# A minibinder for 7,8-dihydroneopterin aldolase

The target is 7,8-dihydroneopterin aldolase from Bacteroidota.

Target sequence: MDQIALEGMEFFAFHGYYDEEQRIGNKYGVDLFIRTDLLAAGASDKLDNTVNYEVLYRLIAEEMRAPARLLEHVAHRVLDRVMAELPHVQQVKISVSKFNPPLGGICHRARVTLKRKR

Starting binder sequence: MSEKFREYLNRRADDLLDRAARGEKVNLEDEIEEVHREEIEQGEKPDFDDLQRAVSRSLARRRRERQ

Computed backbone of the complex, before any changes:
Amino acid sequence: MDQIALEGMEFFAFHGYYDEEQRIGNKYGVDLFIRTDLLAAGASDKLDNTVNYEVLYRLIAEEMRAPARLLEHVAHRVLDRVMAELPHVQQVKISVSKFNPPLGGICHRARVTLKRKR
Amino acid sequence: MSEKFREYLNRRADDLLDRAARGEKVNLEDEIEEVHREEIEQGEKPDFDDLQRAVSRSLARRRRERQ
């Protein structure tokens, strides 16, 4: 099954388990991969026959604006919206990363990866 | 980045967290823009990650001290 990917998206957002984290904000990374049939889009050169990645980006950006305590929760919300609003999407995988997490040492990112299939 | 500038960023990070602890609305993204304006005049230009790492270090330290 064919794939569309949005990789390396970055958002400034106010997620975090602790109140101070949610107040000051942090940089987050998002990677999204969907599986869908792209034959009709490839043959026709028509946007209506694919999954529009501008729509995917907008969905992600909207969910990143609503604070969550857990990365899993915001990831889950994105998956819910993709599956509900984009019926041609057969499978979706999302990774949400918090950069420079406050762990007491150097850690470039903490990341969760969630999947959903139809 | 010089040690003086690193100490400056640590002070900015602590101030930001103190303001957040008092309930002030703060924004790390706005803070880096202010740091850029000040440090362009001084010839030093840290990136967002430099300030964010300073904030993360202070957060971790404060949690240890509360325990």

Nothing here is measured in an experiment; structures and binding effects alike are computational predictions.

## Helix 3 and the approach to helix 2

The starting design, which is the first baseline, has no reliable placement on the target, so its contacts are unknown. Would you expect changing arginine 53 to histidine, in binder helix 3, to help engagement?

Prediction: No, engagement seems about the same. The mutant cannot be placed reliably either, leaving no contacts to interpret, and the baseline stays.

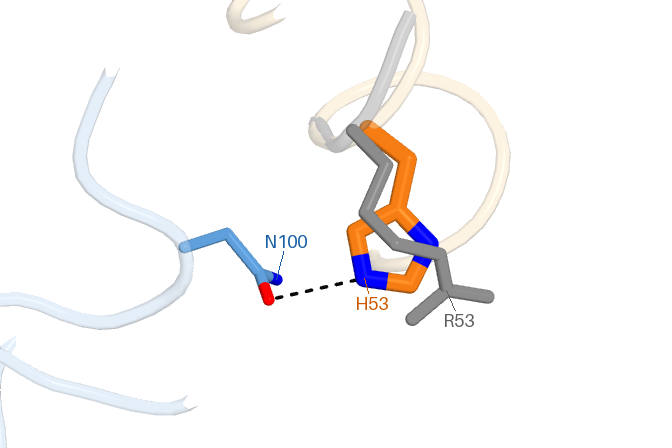
Binder arginine 53 to histidine near target Asn100, with the old side chain gray, the new one orange and the target blue. In every panel, a dashed line is a polar contact in that particular model; the discussion ignores those that don't recur across predictions.

What is the binding consequence of changing alanine 60 to glutamate, also in binder helix 3 and without known contacts?

Prediction: None. Glu60 is modelled against target Pro102, Leu103 and Gly104, but reaching this loop brings no clear advantage. The baseline keeps alanine.

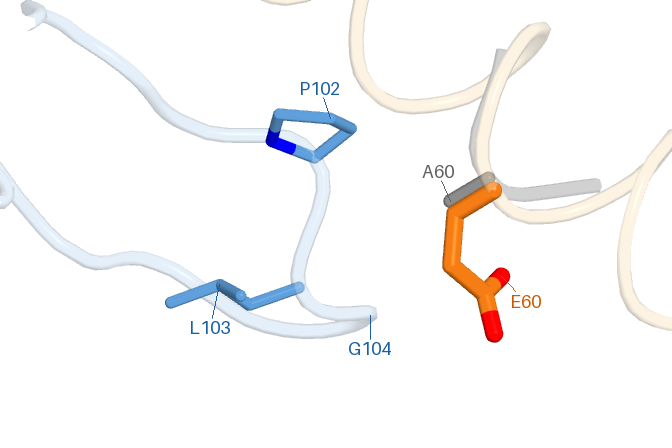
Binder alanine 60 to glutamate, with target Pro102, Leu103 and Gly104.

Leu28, in binder helix 2, likewise has no established partners. What does changing leucine 28 to isoleucine do to binding?

Prediction: It leaves binding essentially unchanged, and leucine stays. Ile28 rests against target Phe12 and Ile24, a hydrophobic patch that these similar side chains may suit about equally.

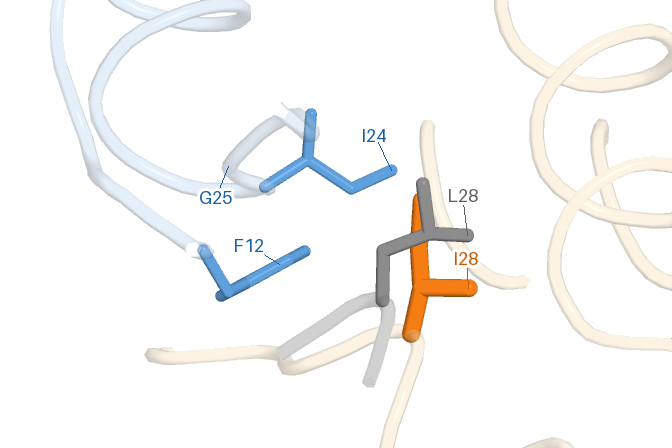
Binder leucine 28 to isoleucine, with target Phe12, Ile24 and Gly25.

Lys25 lies in the loop between binder helices 1 and 2, with its contacts undetermined. Could you say whether lysine 25 to glutamine is a favourable change?

Prediction: Yes, favourable, and this mutant becomes the baseline. Gln25 lies against target Arg23 and hydrogen-bonds to its backbone. A neutral amide probably sits more easily beside that positively charged arginine than lysine does.

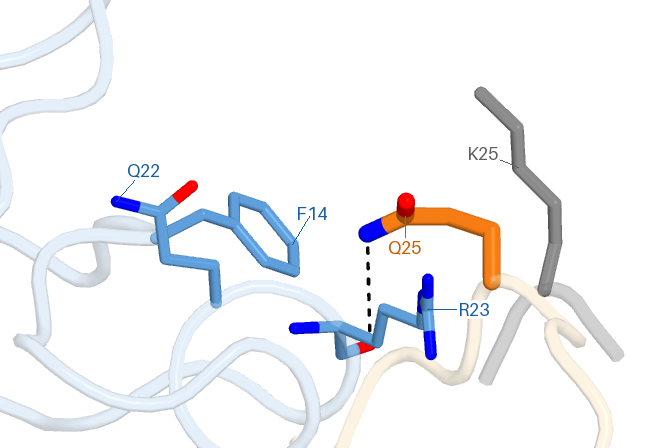
Binder lysine 25 to glutamine, with target Phe14, Gln22 and Arg23.

Gln52, in binder helix 3, touches and hydrogen-bonds to target Asn26 and Asn100, and also bonds to the latter's backbone. Would you expect glutamine 52 to asparagine to help engagement?

Prediction: Yes, it should help, and the change is carried forward. Asn52 still hydrogen-bonds to both asparagines, though it gives up the backbone bond and the packing against target Asn26. Binder Arg63 gains contact with target Pro102. The shorter amide may let helix 3 settle better against the target.

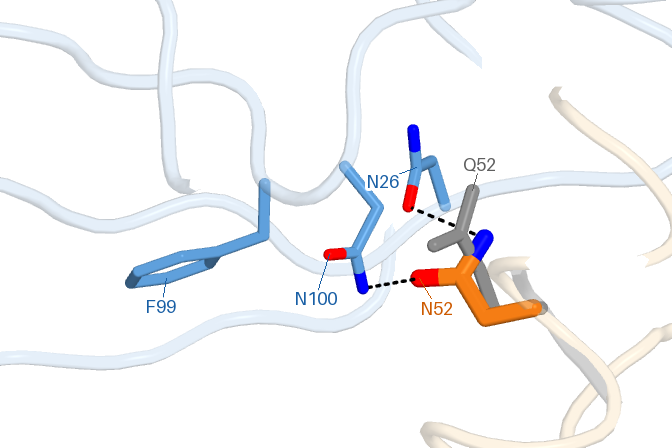
Binder glutamine 52 to asparagine, with target Asn26, Phe99 and Asn100.

## Helix 1 and the margins of the interface

In binder helix 1, Glu3 has no lasting target contact and Ala21 grazes target Glu20 and Arg23; in helix 3, Ala60 meets target Pro102. What verdict describes the effect of combining glutamate 3 to arginine, alanine 21 to leucine and alanine 60 to valine?

Prediction: Decline, so the baseline stands. Arg3 finds no partner, Leu21 only brushes target Glu20, and Val60 spreads across target Pro102, Leu103 and Gly104. Meanwhile, binder Ala20 loses target Ile24, and binder Gln25 loses its hold on target Arg23. These losses may outweigh the added packing, but no single change can be blamed.

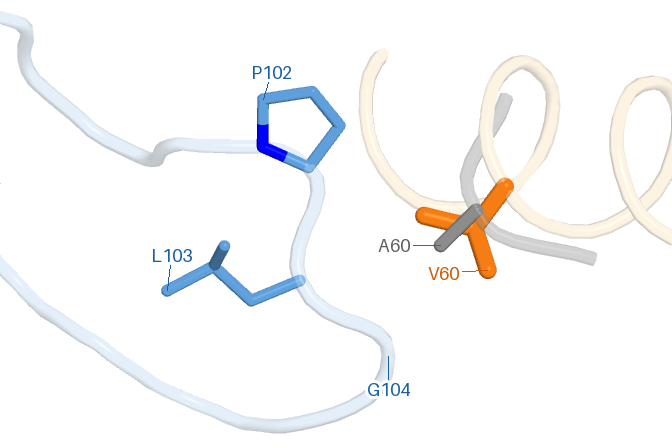
Binder alanine 60 to valine, with target Pro102, Leu103 and Gly104.

Ala20, in binder helix 1, nestles against target Glu20 and Ile24, and its backbone hydrogen-bonds to target Arg23. What does alanine 20 to tyrosine do to binding?

Prediction: It impairs binding, and alanine stays. Tyr20 lies against target Glu20 and Arg23, binder Leu16 reaches target Ile24, and binder Arg63 forms a salt bridge with target Glu20. However, binder Gln25 and Val26 lose their hydrogen bonds to the backbone of target Arg23. The bulky ring probably displaces the binder's loop.

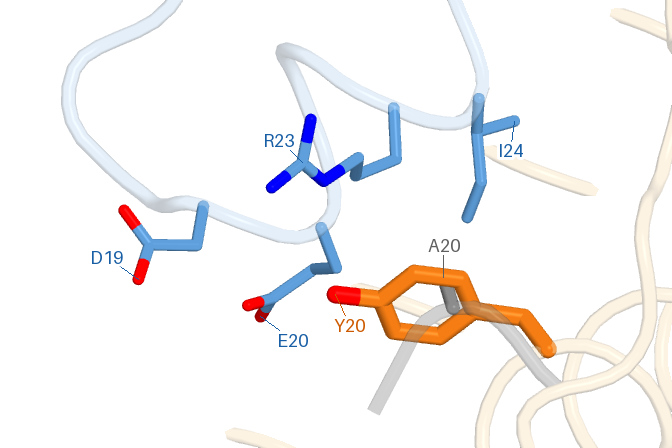
Binder alanine 20 to tyrosine, with target Asp19, Glu20, Arg23 and Ile24.

Gln42, in binder helix 2, makes no consistent contact with the target. Is glutamine 42 to glutamate a favourable change?

Prediction: Neutral, neither favourable nor harmful, and it is not kept. Glu42 also lacks a target partner. Binder Arg63 loses contact with target Pro102, apparently at little cost.

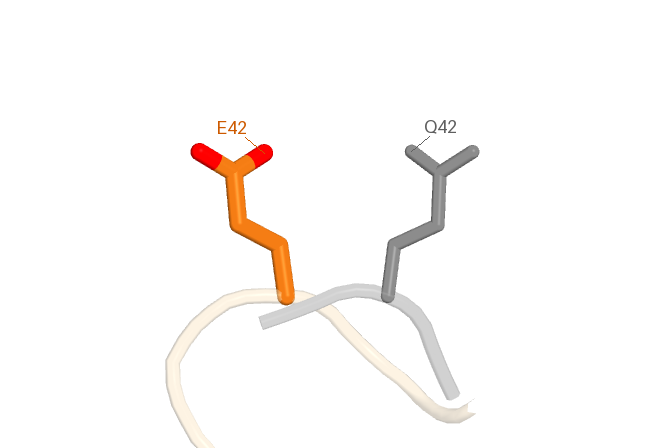
Binder glutamine 42 to glutamate, with no target residue near enough to draw.

Glu39, on the same binder helix, also has no regular partner on the target. Would you expect glutamate 39 to methionine to help engagement?

Prediction: No, engagement seems unaffected, and the baseline remains. Met39 makes no lasting contact either, so its hydrophobic side chain presumably has no target surface to cover.

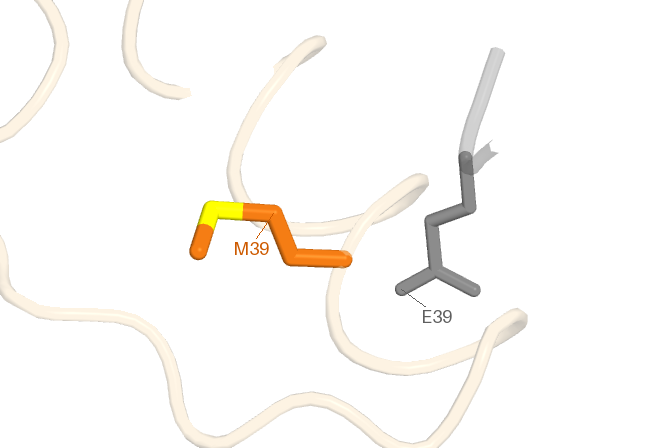
Binder glutamate 39 to methionine, with the old binder laid onto the new pose and no target residue within drawing range.

## The loops flanking helix 2

In the binder's loop, Val26 touches target Ile24 and shares a backbone hydrogen bond with target Arg23, while Asn27 meets target Phe12 and Phe14. Binder Leu28 lies against target Phe12 and Ile24, bonding backbone to backbone with the latter. What follows from combining valine 26 to leucine, asparagine 27 to serine and leucine 28 to valine?

Prediction: Decline, and the baseline is retained. The mutant has no dependable placement on the target. This stretch probably positions the binder, although the individual effects cannot be separated.

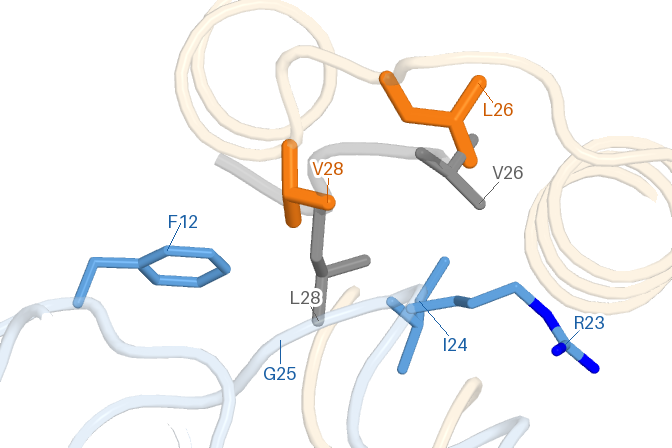
Binder leucine 28 to valine and valine 26 to leucine, with target Phe12, Arg23, Ile24 and Gly25.

In the baseline, binder Leu28 still covers target Phe12 and Ile24 and makes its backbone bond. What does leucine 28 to lysine alone do to binding?

Prediction: It impairs binding, so leucine stays. Again the binder cannot be placed with confidence. Since isoleucine is tolerated in the starting design, the likely problem is burying a charge against a hydrophobic patch.

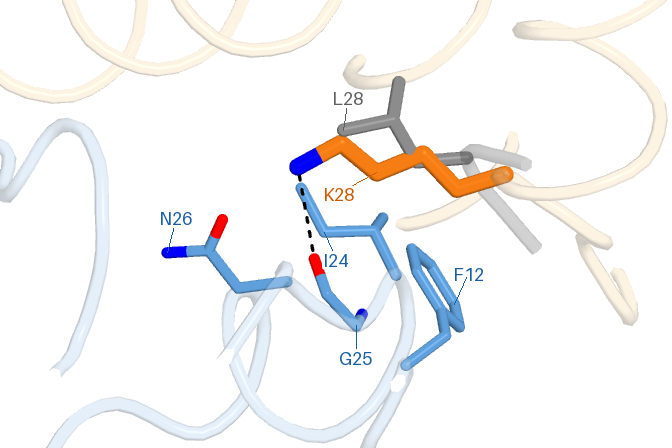
Binder leucine 28 to lysine, with target Phe12, Ile24, Gly25 and Asn26.

Asp47, in the loop before binder helix 3, has no stable target contact. Could you say whether aspartate 47 to threonine favours binding?

Prediction: It is neutral, and the baseline keeps aspartate. Thr47 does not engage the target either, which may be why removing the charge matters little.

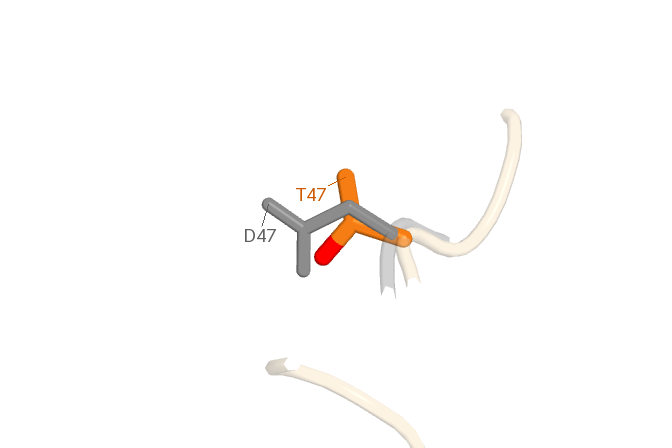
Binder aspartate 47 to threonine, with no target residue close enough to show.

## The binder's helices and the loop beside target Arg23

Binder Ala21 lightly touches target Glu20 and Arg23, while binder Ile40 in helix 2 and Arg57 in helix 3 lack steady partners. Would you expect alanine 21 to leucine, isoleucine 40 to valine and arginine 57 to alanine together to help engagement?

Prediction: Yes, they should help, and all three enter the baseline. Binder Leu21 and Leu17 now rest against target Glu20, while Val40 and Ala57 remain unengaged. Binder Leu17 and Val26 lose target Ile24, and binder Arg63 loses target Pro102. These mixed shifts do not clearly explain the gain. Leu21 also appears in an earlier unfavourable mutant and cannot be credited alone.

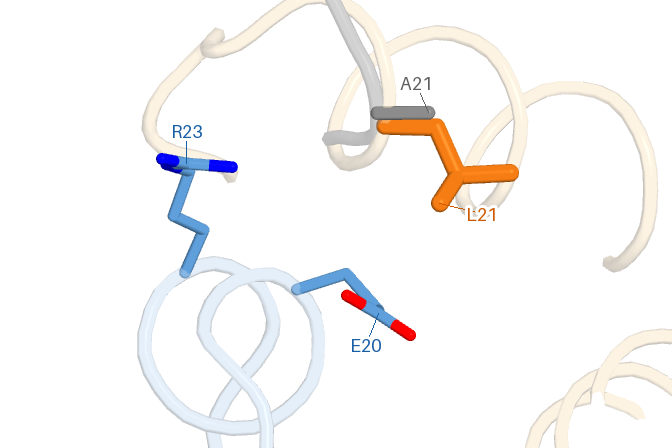
Binder alanine 21 to leucine, with target Glu20 and Arg23.

Glu24, in the binder's loop, only skims target Arg23. Which word describes the binding consequence of glutamate 24 to arginine?

Prediction: Decline, and a large one, so glutamate stays. Arg24 likewise just grazes target Arg23. Binder Ala20 loses target Glu20, and binder Gln25 loses target Phe14 and its bond to the target Arg23 backbone. Gains by binder residues 26 to 28 on target Phe12 and Ile24 do not compensate. Charges act at a distance, so the reversal plausibly turns attraction to target Arg23 into repulsion.

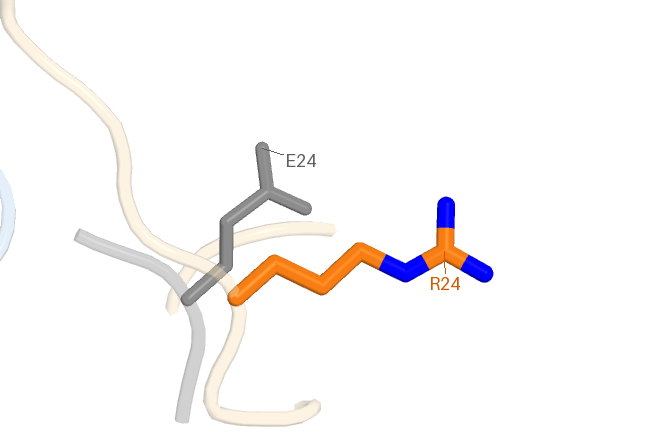
Binder glutamate 24 to arginine, with no target residue near enough to draw.

Leu17, in binder helix 1, leans on target Glu20. What does leucine 17 to valine do to binding?

Prediction: It enhances binding, giving a new baseline. Val17 makes only glancing contact with target Ile24, but binder Leu59 now packs against that residue, while binder Gln25 loses target Phe14. The smaller side chain may allow a better fit around target Ile24.

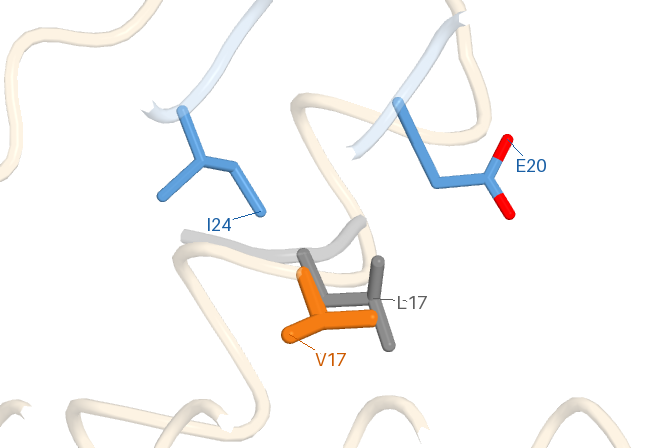
Binder leucine 17 to valine, with target Glu20 and Ile24.

Neither Phe5 in binder helix 1 nor Ile32 in helix 2 consistently touches the target. Is it favourable to combine phenylalanine 5 to leucine with isoleucine 32 to tyrosine?

Prediction: Yes, favourable, and both changes are kept. Neither new residue engages the target, yet binder Val26 gains contact with target Ile24, and binder Asn27 and Phe48 with target Phe12. An adjustment within the binder could be responsible, though either change might cause it.

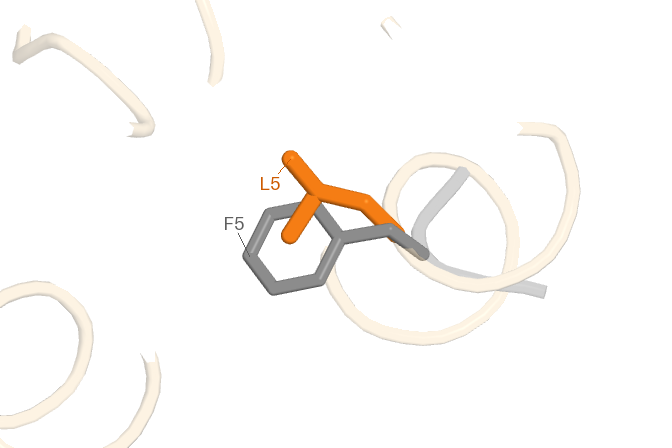
Binder phenylalanine 5 to leucine, with no target residue within drawing range.

Binder Glu3 still lacks a target partner, and binder Ala60 still meets target Pro102. Would you expect glutamate 3 to arginine with alanine 60 to valine to help this baseline?

Prediction: No, engagement seems unaffected, and neither is adopted. Arg3 stays unengaged, while Val60 covers target Pro102, Leu103 and Gly104. As with glutamate at this position, wider contact brings no evident benefit.

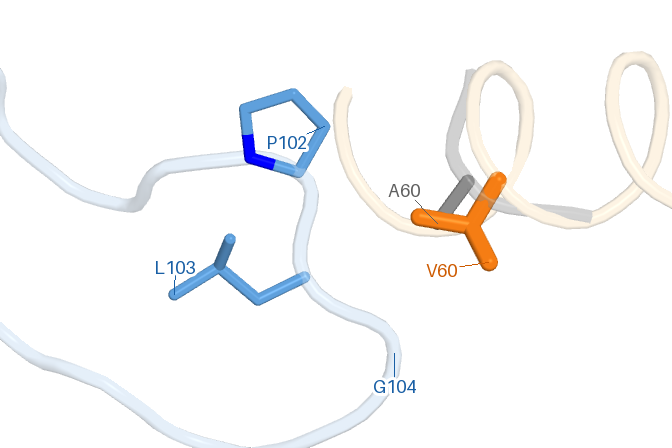
Binder alanine 60 to valine, beside target Pro102, Leu103 and Gly104.

Binder Gln25 lies against target Arg23 and hydrogen-bonds to its backbone, while Glu29 in binder helix 2 touches target Phe12. What comes of glutamine 25 to phenylalanine with glutamate 29 to proline?

Prediction: Decline, and the baseline holds. Phe25 and Pro29 touch the same partners, but the glutamine's hydrogen bond is gone. Binder Asn27 loses target Phe12, and binder Leu28 loses both its packing and its backbone bond with target Ile24. Phenylalanine's ring cannot replace an amide's bond, and proline may distort the neighbouring backbone; either could contribute.

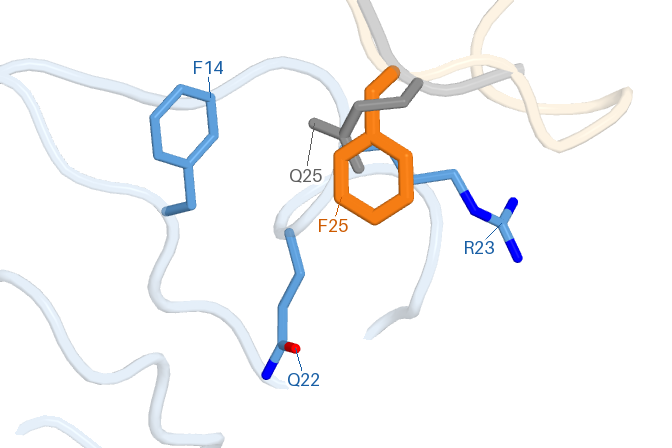
Binder glutamine 25 to phenylalanine, with target Phe14, Gln22 and Arg23.

## The whole interface

The best design carries Leu5, Val17, Leu21, Gln25, Tyr32, Val40, Asn52 and Ala57 in place of the starting residues. It is predicted to bind far better than the starting design, with a confidently modelled interface.

Final binder sequence: MSEKLREYLNRRADDLVDRALRGEQVNLEDEYEEVHREEVEQGEKPDFDDLNRAVSASLARRRRERQ

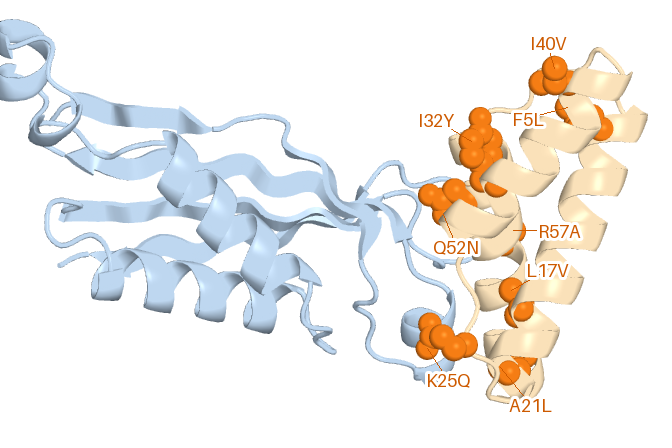
The final complex, with the target pale blue, the binder pale orange and side chains that differ from the start as orange spheres.

The predictions favour a binder that covers target Phe12 and Ile24 while hydrogen-bonding to the nearby backbone. Binder position 28 suits a hydrophobic side chain such as leucine, supported by Val26, Val55 and Leu59 on target Ile24 and by Asn27, Glu29 and Phe48 on target Phe12. The backbones of binder Val26 and Leu28 pair with those of target Arg23 and Ile24. Nearby, the preferred binder residues are a neutral amide at 25, glutamate at 24, a small alanine at 20 and valine rather than leucine at 17.

On binder helix 3, the predictions favour the short amide of Asn52 facing target Asn26 and Asn100. Binder Asp49 and Ser56 also hydrogen-bond to target Asn100, binder Arg63 bonds to the backbone of target Pro102, and binder Arg66 forms a salt bridge with target Glu20, though these positions are untested. Alanine appears sufficient at binder position 60.

Single changes at binder positions 39, 42 and 47 offer little predicted benefit, although changes away from the interface can help, as at 5 and 32 together. The predictions argue against a bulky ring at binder position 20, a positive charge at 24 or 28, and combinations that loosen the hold of binder residues 25 to 28 on target Phe12, Arg23 and Ile24.